Side-chain replacements in a nanobody directed at the Act acyl carrier protein

The target was the acyl carrier protein of the Act minimal polyketide synthase from actinomycetes. Its site combined hydrophobic helical residues (Leu35, Val43, Val45, Leu46, Leu65, Leu66) with Ser42 and an acidic border (Glu34, Asp37, Asp41, Glu62, Glu63).

Target sequence: MPAQRLTIDDLRRILAEVAGEPDSIDATNGVDTELADLGYDSVAVLAAIGKIECDYGIKVDEEGLLTATTLSDVVNLVNRH

Starting nanobody (VHH): QVQLQESGGGLVQPGGSLRLSCSASGSLANLYLVGWYRQALGKQRELVANIFLTGSTNYIDSVKGRFTISRDNAKNMVYLQMNSLKPEDTAVYFCNAQTGLAVPRSERGEYWGQGTQVTVSS

A model of the two together, with the target as the first chain:
Amino acid sequence: MPAQRLTIDDLRRILAEVAGEPDSIDATNGVDTELADLGYDSVAVLAAIGKIECDYGIKVDEEGLLTATTLSDVVNLVNRH
Amino acid sequence: QVQLQESGGGLVQPGGSLRLSCSASGSLANLYLVGWYRQALGKQRELVANIFLTGSTNYIDSVKGRFTISRDNAKNMVYLQMNSLKPEDTAVYFCNAQTGLAVPRSERGEYWGQGTQVTVSS
Repeated sequence: MPAQRLTIDDLRRILAEVAGEPDSIDATNGVDTELADLGYDSVAVLAAIGKIECDYGIKVDEEGLLTATTLSDVVNLVNRH
Repeated sequence: QVQLQESGGGLVQPGGSLRLSCSASGSLANLYLVGWYRQALGKQRELVANIFLTGSTNYIDSVKGRFTISRDNAKNMVYLQMNSLKPEDTAVYFCNAQTGLAVPRSERGEYWGQGTQVTVSS
């Protein structure tokens, strides 16, 4: 399979695996959920991205991540590779 | 609000070395991309080097092999080791930081220090 698609649920699961469960139980599960609202810092998010890069065999655009603030932003960058 | 403070500038002879330091208020882990720019008299500010939170680095060609950027997230410090300095390296050097990833929108941005003068002259 030359292309793989990450979902928001995939990213949420991976974040929980590498950095633990999110701080907010009431956080929305929508595409606009901000990473900061889940209680993750940039190190935790980068750890999740590193695992995605390893598991999917891709390299996420580091400059694109400058503007990424939501779960959807990260998913879109991963899927654009 | 991030505040950046440079230090380590000064007067040095050609071939000499200087180490610039940039201290950041707050946690450096929220500064996804940090780097150094320089501005010579009468010139536009130009990138010198930057380093991502991941550790990936970029350098302009004129400094590659002579300058080394590093960051110490535990100490909230960014460094620029400048070796084999030349008169054309004379400039004000500015620390720059850009937030990203898991930073609230009200705290996102690009931040600059006030600059530190580097003069390479006999």

All structures and binding effects were computed, not measured. Residues were numbered sequentially along each chain, without an antibody numbering scheme. Replacements were made in the nanobody, and each design was compared with the working design, initially the starting sequence.

1. L101Y/A102V. In CDR3, Leu101 lay against the target's Ser42, Val45, Leu46 and Leu65, and Ala102 against Leu35 and Asp41. The design ranked lower and was dropped. It could not be placed reliably, so crowding by the larger side chains remained only a possibility.

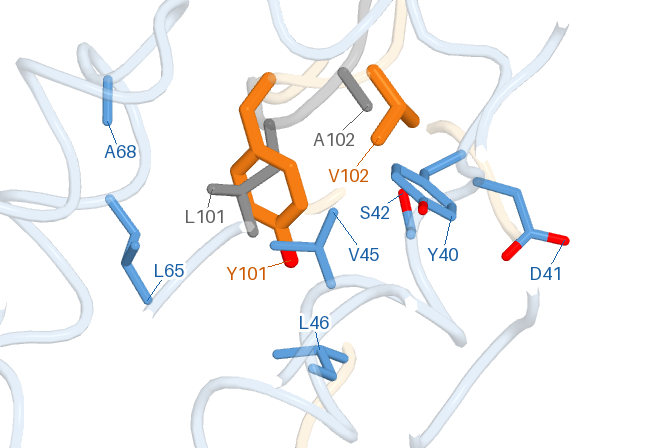
L101Y/A102V near Ser42, Val45 and Leu46, with old side chains gray, new ones orange and target residues blue. Throughout, dashed lines are the polar contacts of just the one model drawn; the text follows the consensus of the predictions, so the two can differ.

2. L101P. Besides its side-chain contacts, Leu101 made backbone hydrogen bonds to the target's Ser42 and Ala68. Proline was predicted to stabilize the complex, and this became the working design. Pro101 kept the Ser42 bond and rested against Val45, Leu65 and Ala68. Lacking an amide hydrogen, it gave up the Ala68 bond, but its ring may have compensated by restraining the loop.

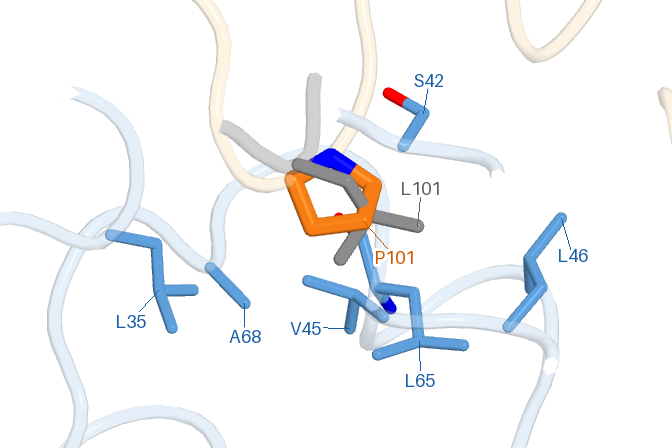
L101P with the target's Ser42, Val45, Leu65 and Ala68.

3. G100Y/P101L/A102E. Gly100 grazed the target's Ser42, Leu65, Leu66 and Ala68, Pro101 sat by Val45 and Leu65, and Ala102 met Leu35 and Asp41. The result was a predicted loss, and it was not kept. Tyr100 settled against Ser42, Leu65 and Ala68, while Leu101 shifted to Leu35, Asp41 and Thr69. Glu102 hydrogen-bonded to Ser42 but approached Asp41, so charge repulsion and the displaced loop may both have contributed.

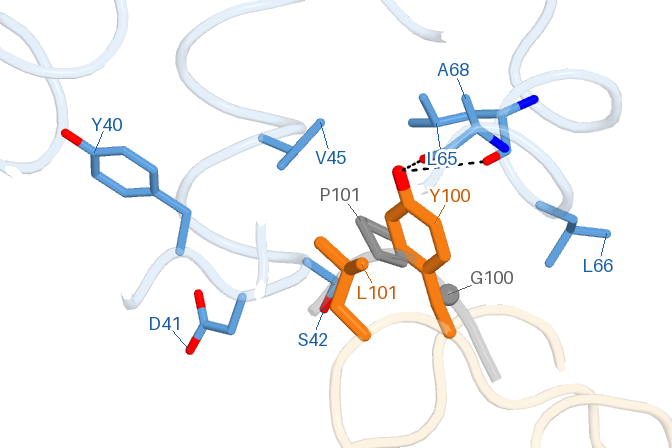
G100Y and P101L near Asp41, Ser42 and Leu65, with the old binder laid onto the new pose.

4. F52Y/P104R. Phe52 in CDR2 touched the target's Glu62 and Glu63, and Pro104 in CDR3 touched Ala36. The modelled interaction got stronger, and both replacements entered the working design. Tyr52 retained Glu62, while Arg104 kept Ala36 and formed salt bridges with Glu34 and Asp37. Charge pairing with this acidic edge was a plausible cause, although neither replacement was tested alone.

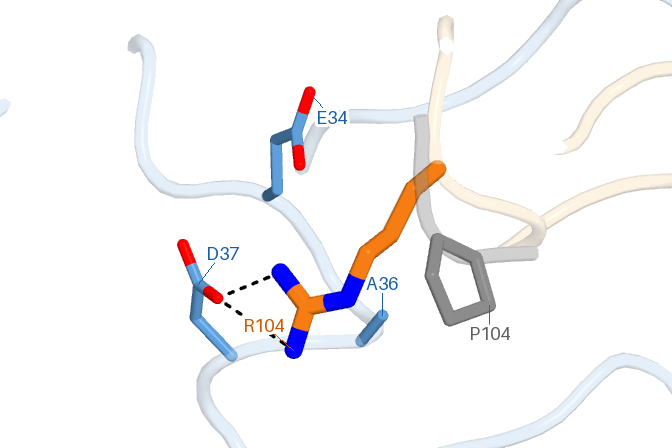
P104R with the target's Glu34, Ala36 and Asp37.

5. P101L. Pro101 now contacted the target's Ser42, Val45, Leu46 and Leu65. Restoring leucine was predicted to destabilize the complex, so proline stayed. Leu101 regained the backbone bond to Ala68, but the nanobody's Arg104 lost its salt bridge with Glu34. As in design 2, the more compact, rigid residue appeared to suit this loop better.

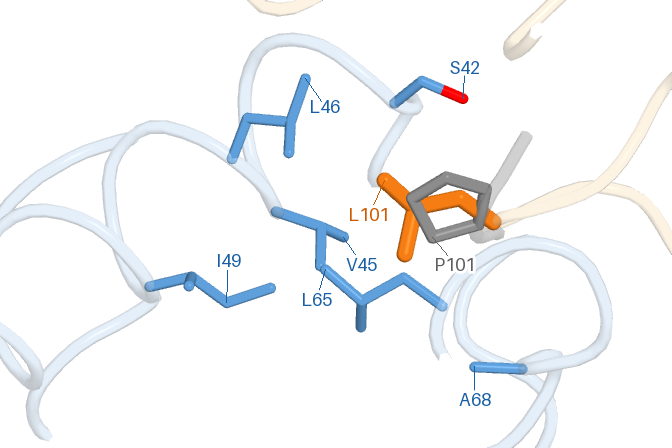
P101L with the target's Ser42, Val45, Leu46 and Ala68.

6. Q98H/G100S. Gln98 in CDR3 rested on the target's Leu66, which Gly100 also brushed. This design ranked far lower and was discarded. No dependable binding geometry emerged, and the effects of the two replacements could not be separated.

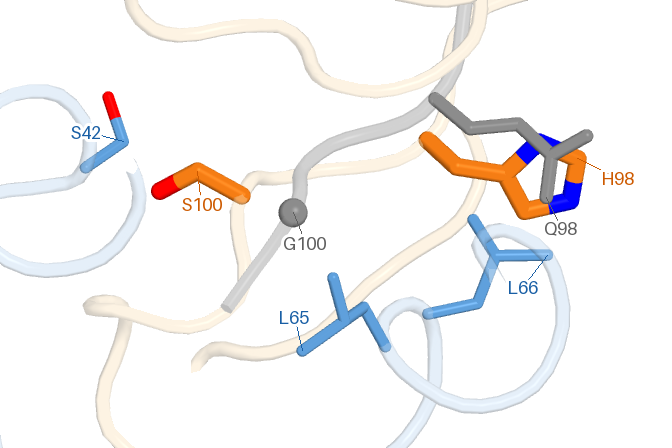
Q98H/G100S near the target's Ser42, Leu65 and Leu66.

7. Y32H/G100V/R104Y. Tyr32 in CDR1 spanned the target's Leu46, Glu62, Leu65 and Leu66 and hydrogen-bonded to the Glu62 backbone. Gly100 lay close to Ser42, and Arg104 paired with Glu34 and Asp37. A large predicted loss followed, leaving the working design unchanged. The modelled complex was uncertain, but a smaller ring, added bulk at position 100 or the missing positive charge could each have mattered.

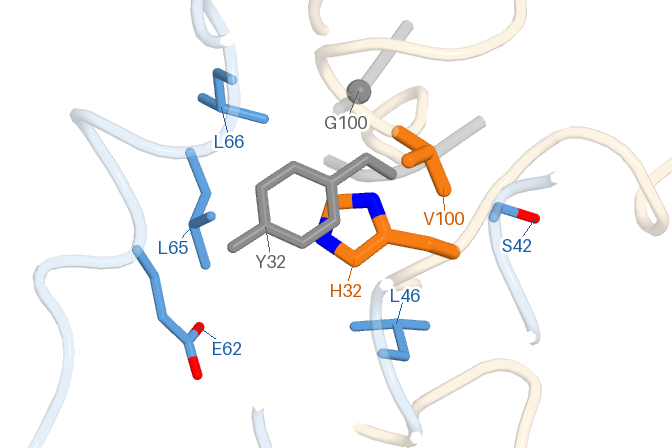
Y32H and G100V near the target's Leu46, Glu62 and Leu66.

8. Y32E/T99N/G100N. Tyr32 covered the target's leucines beside Glu62, whereas Thr99 and Gly100 only skimmed Leu66 and its surroundings. The design was predicted to bind far worse and was set aside. Its placement was unreliable, though a carboxylate would be expected to fit poorly between leucines and an acidic residue.

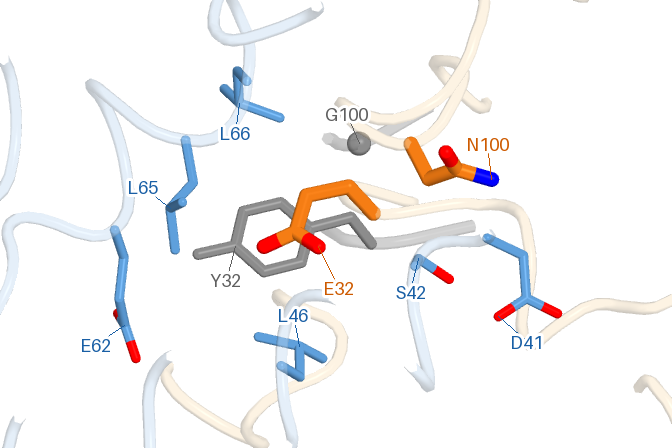
Y32E and G100N near the target's Ser42, Leu46, Glu62 and Leu66.

9. A29L. Ala29 in CDR1 made marginal contact with the target's Val43. The ranking was essentially unchanged, and alanine was retained. Leu29 merely grazed Ser42, apparently burying too little surface to matter, and the nanobody's Pro101 lost contact with Leu46.

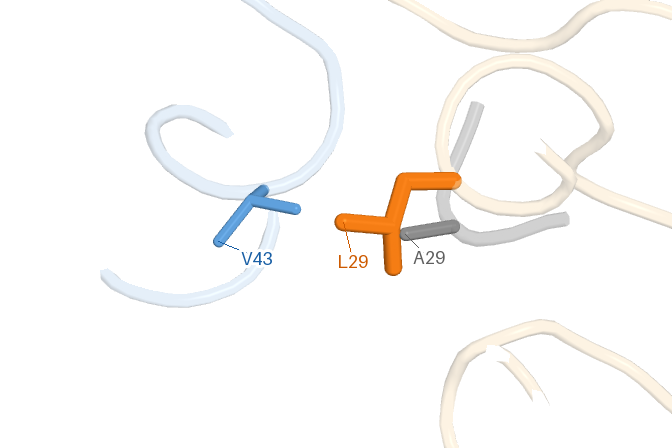
A29L beside the target's Val43.

10. A102F. Ala102 lay against the target's Leu35 and Asp41 and shared a backbone hydrogen bond with Ala68. The modelled interaction became much weaker, and the replacement was rejected. Phe102 moved onto Ser42, Val45 and Leu46, while the nanobody's Pro101 lost its bond to Ser42 and Tyr32 lost Leu46. The ring was probably too large for the alanine's space and displaced its neighbours.

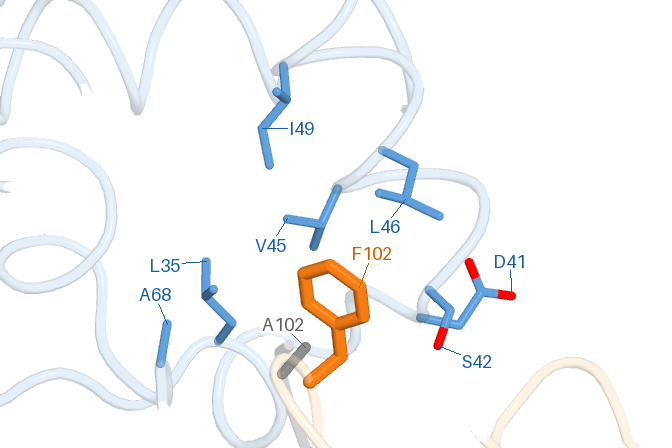
A102F with the target's Leu35, Asp41, Val45 and Leu46.

11. Y32L/G100L/P101R. Tyr32 and Pro101 both touched the target's Leu46 and Leu65, with Gly100 close by. The combination ranked far lower and was not adopted. No trustworthy arrangement was obtained, although loss of the aromatic ring and introduction of charge against a hydrophobic patch were possible liabilities.

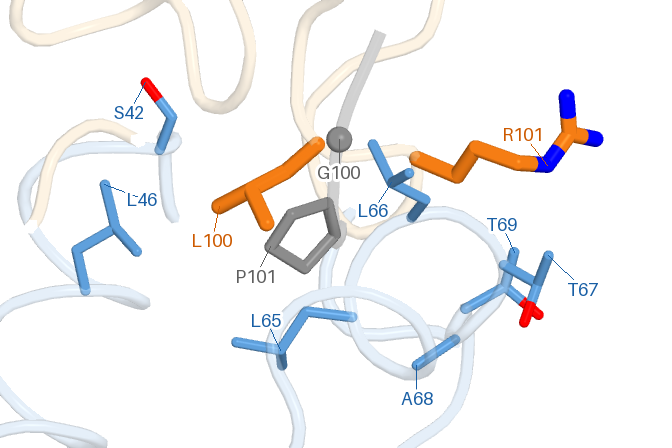
G100L and P101R near the target's Ser42, Leu46 and Leu65.

12. T57A/P101L. Thr57 in CDR2 had no persistent target contact, while Pro101 met the target's Ser42, Val45, Leu46 and Leu65. The pair was predicted to bind worse and was not carried forward. Ala57 also stayed clear of the target. Leu101 added a backbone bond to Leu65, but the nanobody's Tyr32 lost Leu46 and Arg104 lost Glu34. Given design 5, leucine was the likelier cause.

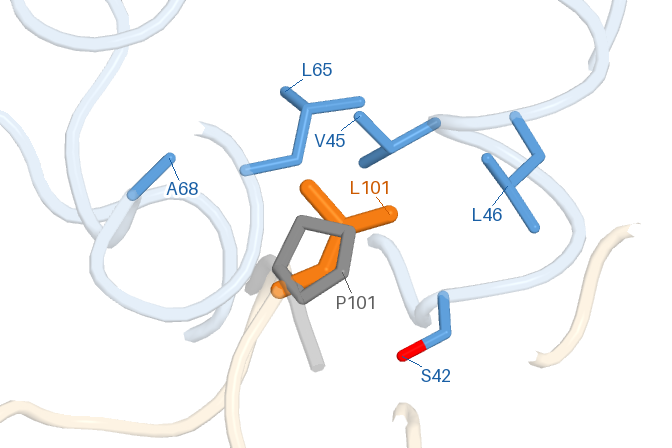
P101L with the target's Val45, Leu46, Leu65 and Ala68.

13. L53R/G100R. Leu53 in CDR2 leaned on the target's Leu46, and Gly100 lightly touched Ser42 and Leu65. The predicted loss was large, and neither arginine was kept. The design could not be positioned with confidence. Although the target was acidic overall, both positions faced uncharged residues, which probably offered arginine little.

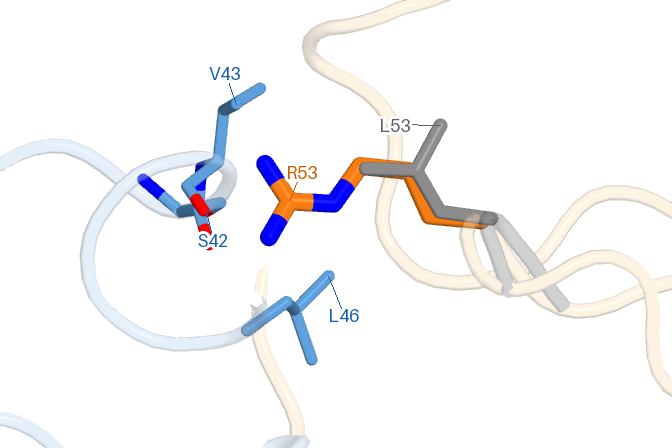
L53R near Ser42, Val43 and Leu46, with the variant laid onto the earlier design's pose.

14. P101V. Pro101 occupied the patch formed by the target's Val45, Leu46 and Leu65 and bonded to Ser42. Valine ranked lower, so the working design stood. Val101 kept these contacts and added Ala68 and a backbone bond to Leu65, but the nanobody's Ala102 lost Leu35 and Arg104 lost its Glu34 salt bridge. The local additions apparently did not offset changes further along the loop.

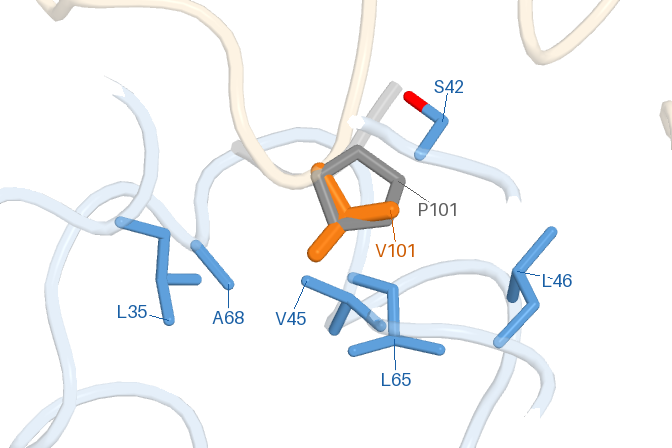
P101V with the target's Leu35, Ser42, Val45 and Leu65.

15. A29L/P101V/A102G. Ala29 grazed the target's Val43, Pro101 sat against Val45, Leu46 and Leu65, and Ala102 touched Leu35 and Asp41. Together the replacements gave a predicted gain and became the working design. Leu29 now rested on Val43, and Val101 made backbone bonds to Ser42 and Leu65, while Gly102 touched the target only lightly. The nanobody's Arg104 again lost Glu34, but Arg105 gained hydrogen bonds to Glu34 and Thr69. Since neither A29L nor P101V had helped alone, glycine may have let the loop accommodate valine, although A102G was never isolated.

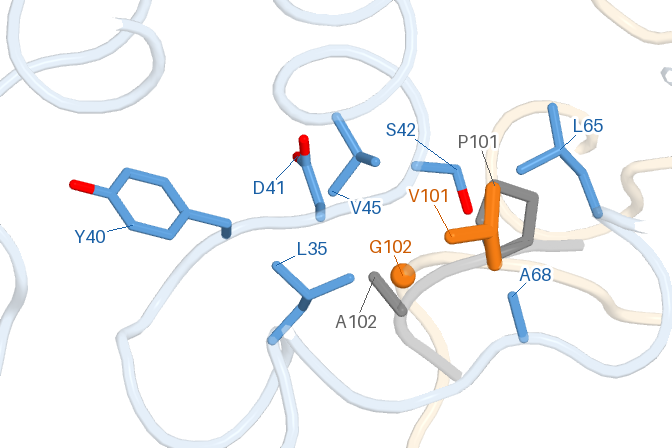
P101V and A102G with the target's Leu35, Asp41, Val45 and Leu65.

16. S56Y/R104P. Ser56 in CDR2 hydrogen-bonded to the target's Glu62, and Arg104 touched Ala36 and paired with Asp37. The pair was predicted to destabilize the complex greatly and was dropped. Tyr56 lay against Glu62 without the hydrogen bond, and Pro104 kept only Ala36. Either lost polar interaction could have contributed.

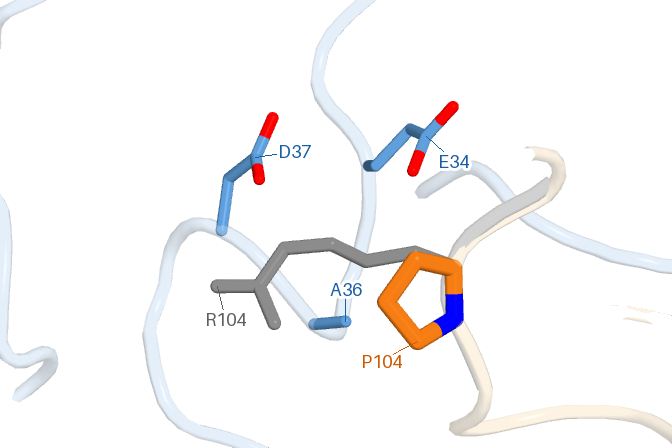
R104P with the target's Glu34, Ala36 and Asp37.

17. S56Y. Ser56, hydrogen-bonded to the target's Glu62, was replaced alone. The design was predicted to bind far worse, and serine was retained. Tyr56 again exchanged the hydrogen bond for simple contact, and the nanobody's Tyr32 no longer lay against Glu62. A short hydroxyl side chain seemed to suit this carboxylate better. S56Y thus sufficed for a large predicted loss, leaving the role of R104P in design 16 unresolved.

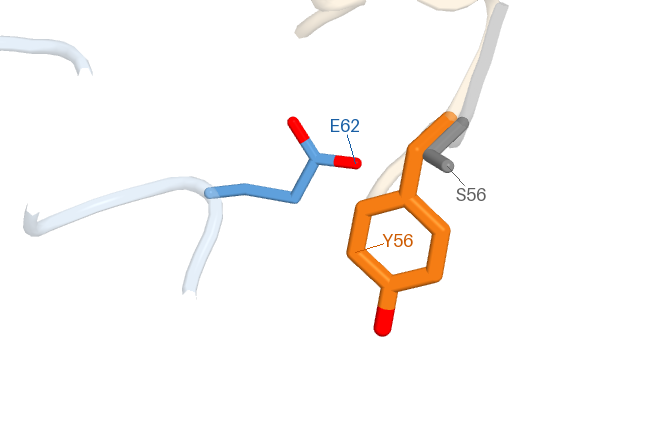
S56Y beside the target's Glu62.

Design 15 was the best overall, carrying A29L/F52Y/P101V/A102G/P104R. It ranked far higher than the starting nanobody, and its interface was modelled with confidence.

Final sequence: QVQLQESGGGLVQPGGSLRLSCSASGSLLNLYLVGWYRQALGKQRELVANIYLTGSTNYIDSVKGRFTISRDNAKNMVYLQMNSLKPEDTAVYFCNAQTGVGVRRSERGEYWGQGTQVTVSS

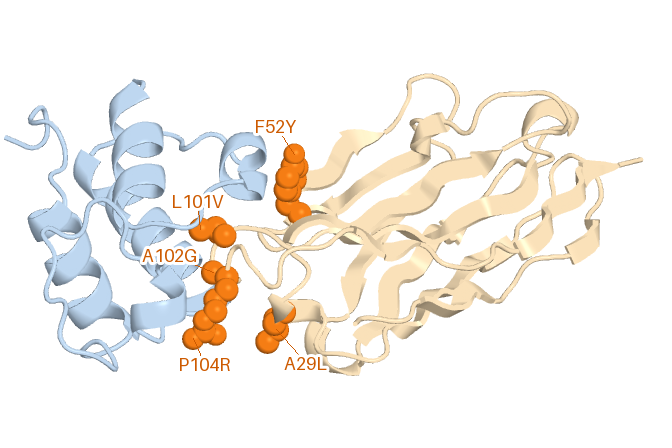
The final complex, with the target pale blue, the nanobody pale orange and side chains differing from the start as orange spheres.

The predictions favored hydrophobic coverage of the target's centre and polar partners for its acidic border. In the best design, the nanobody's Tyr32, Leu33, Leu53 and Gln98 covered Leu46 and Leu66 between them, and Leu29 reached Val43. Position 101, facing Val45 and Leu65 and bonding through its backbone to Ser42, did best with a compact nonpolar residue: proline beside Ala102, or valine together with Gly102 and Leu29. The target's Glu62 was met by the short hydroxyl side chains of Thr54 and Ser56, and its Asp37 and Glu34 by Arg104 and Arg105.

The clearest features to avoid were bulky aromatics at nanobody positions 56 and 102, followed by leucine at 101. Every design replacing Gly100 or Tyr32 also ranked lower, as did those placing charge on the hydrophobic patch or beside the target's Asp41, but these changes were tested only in combination.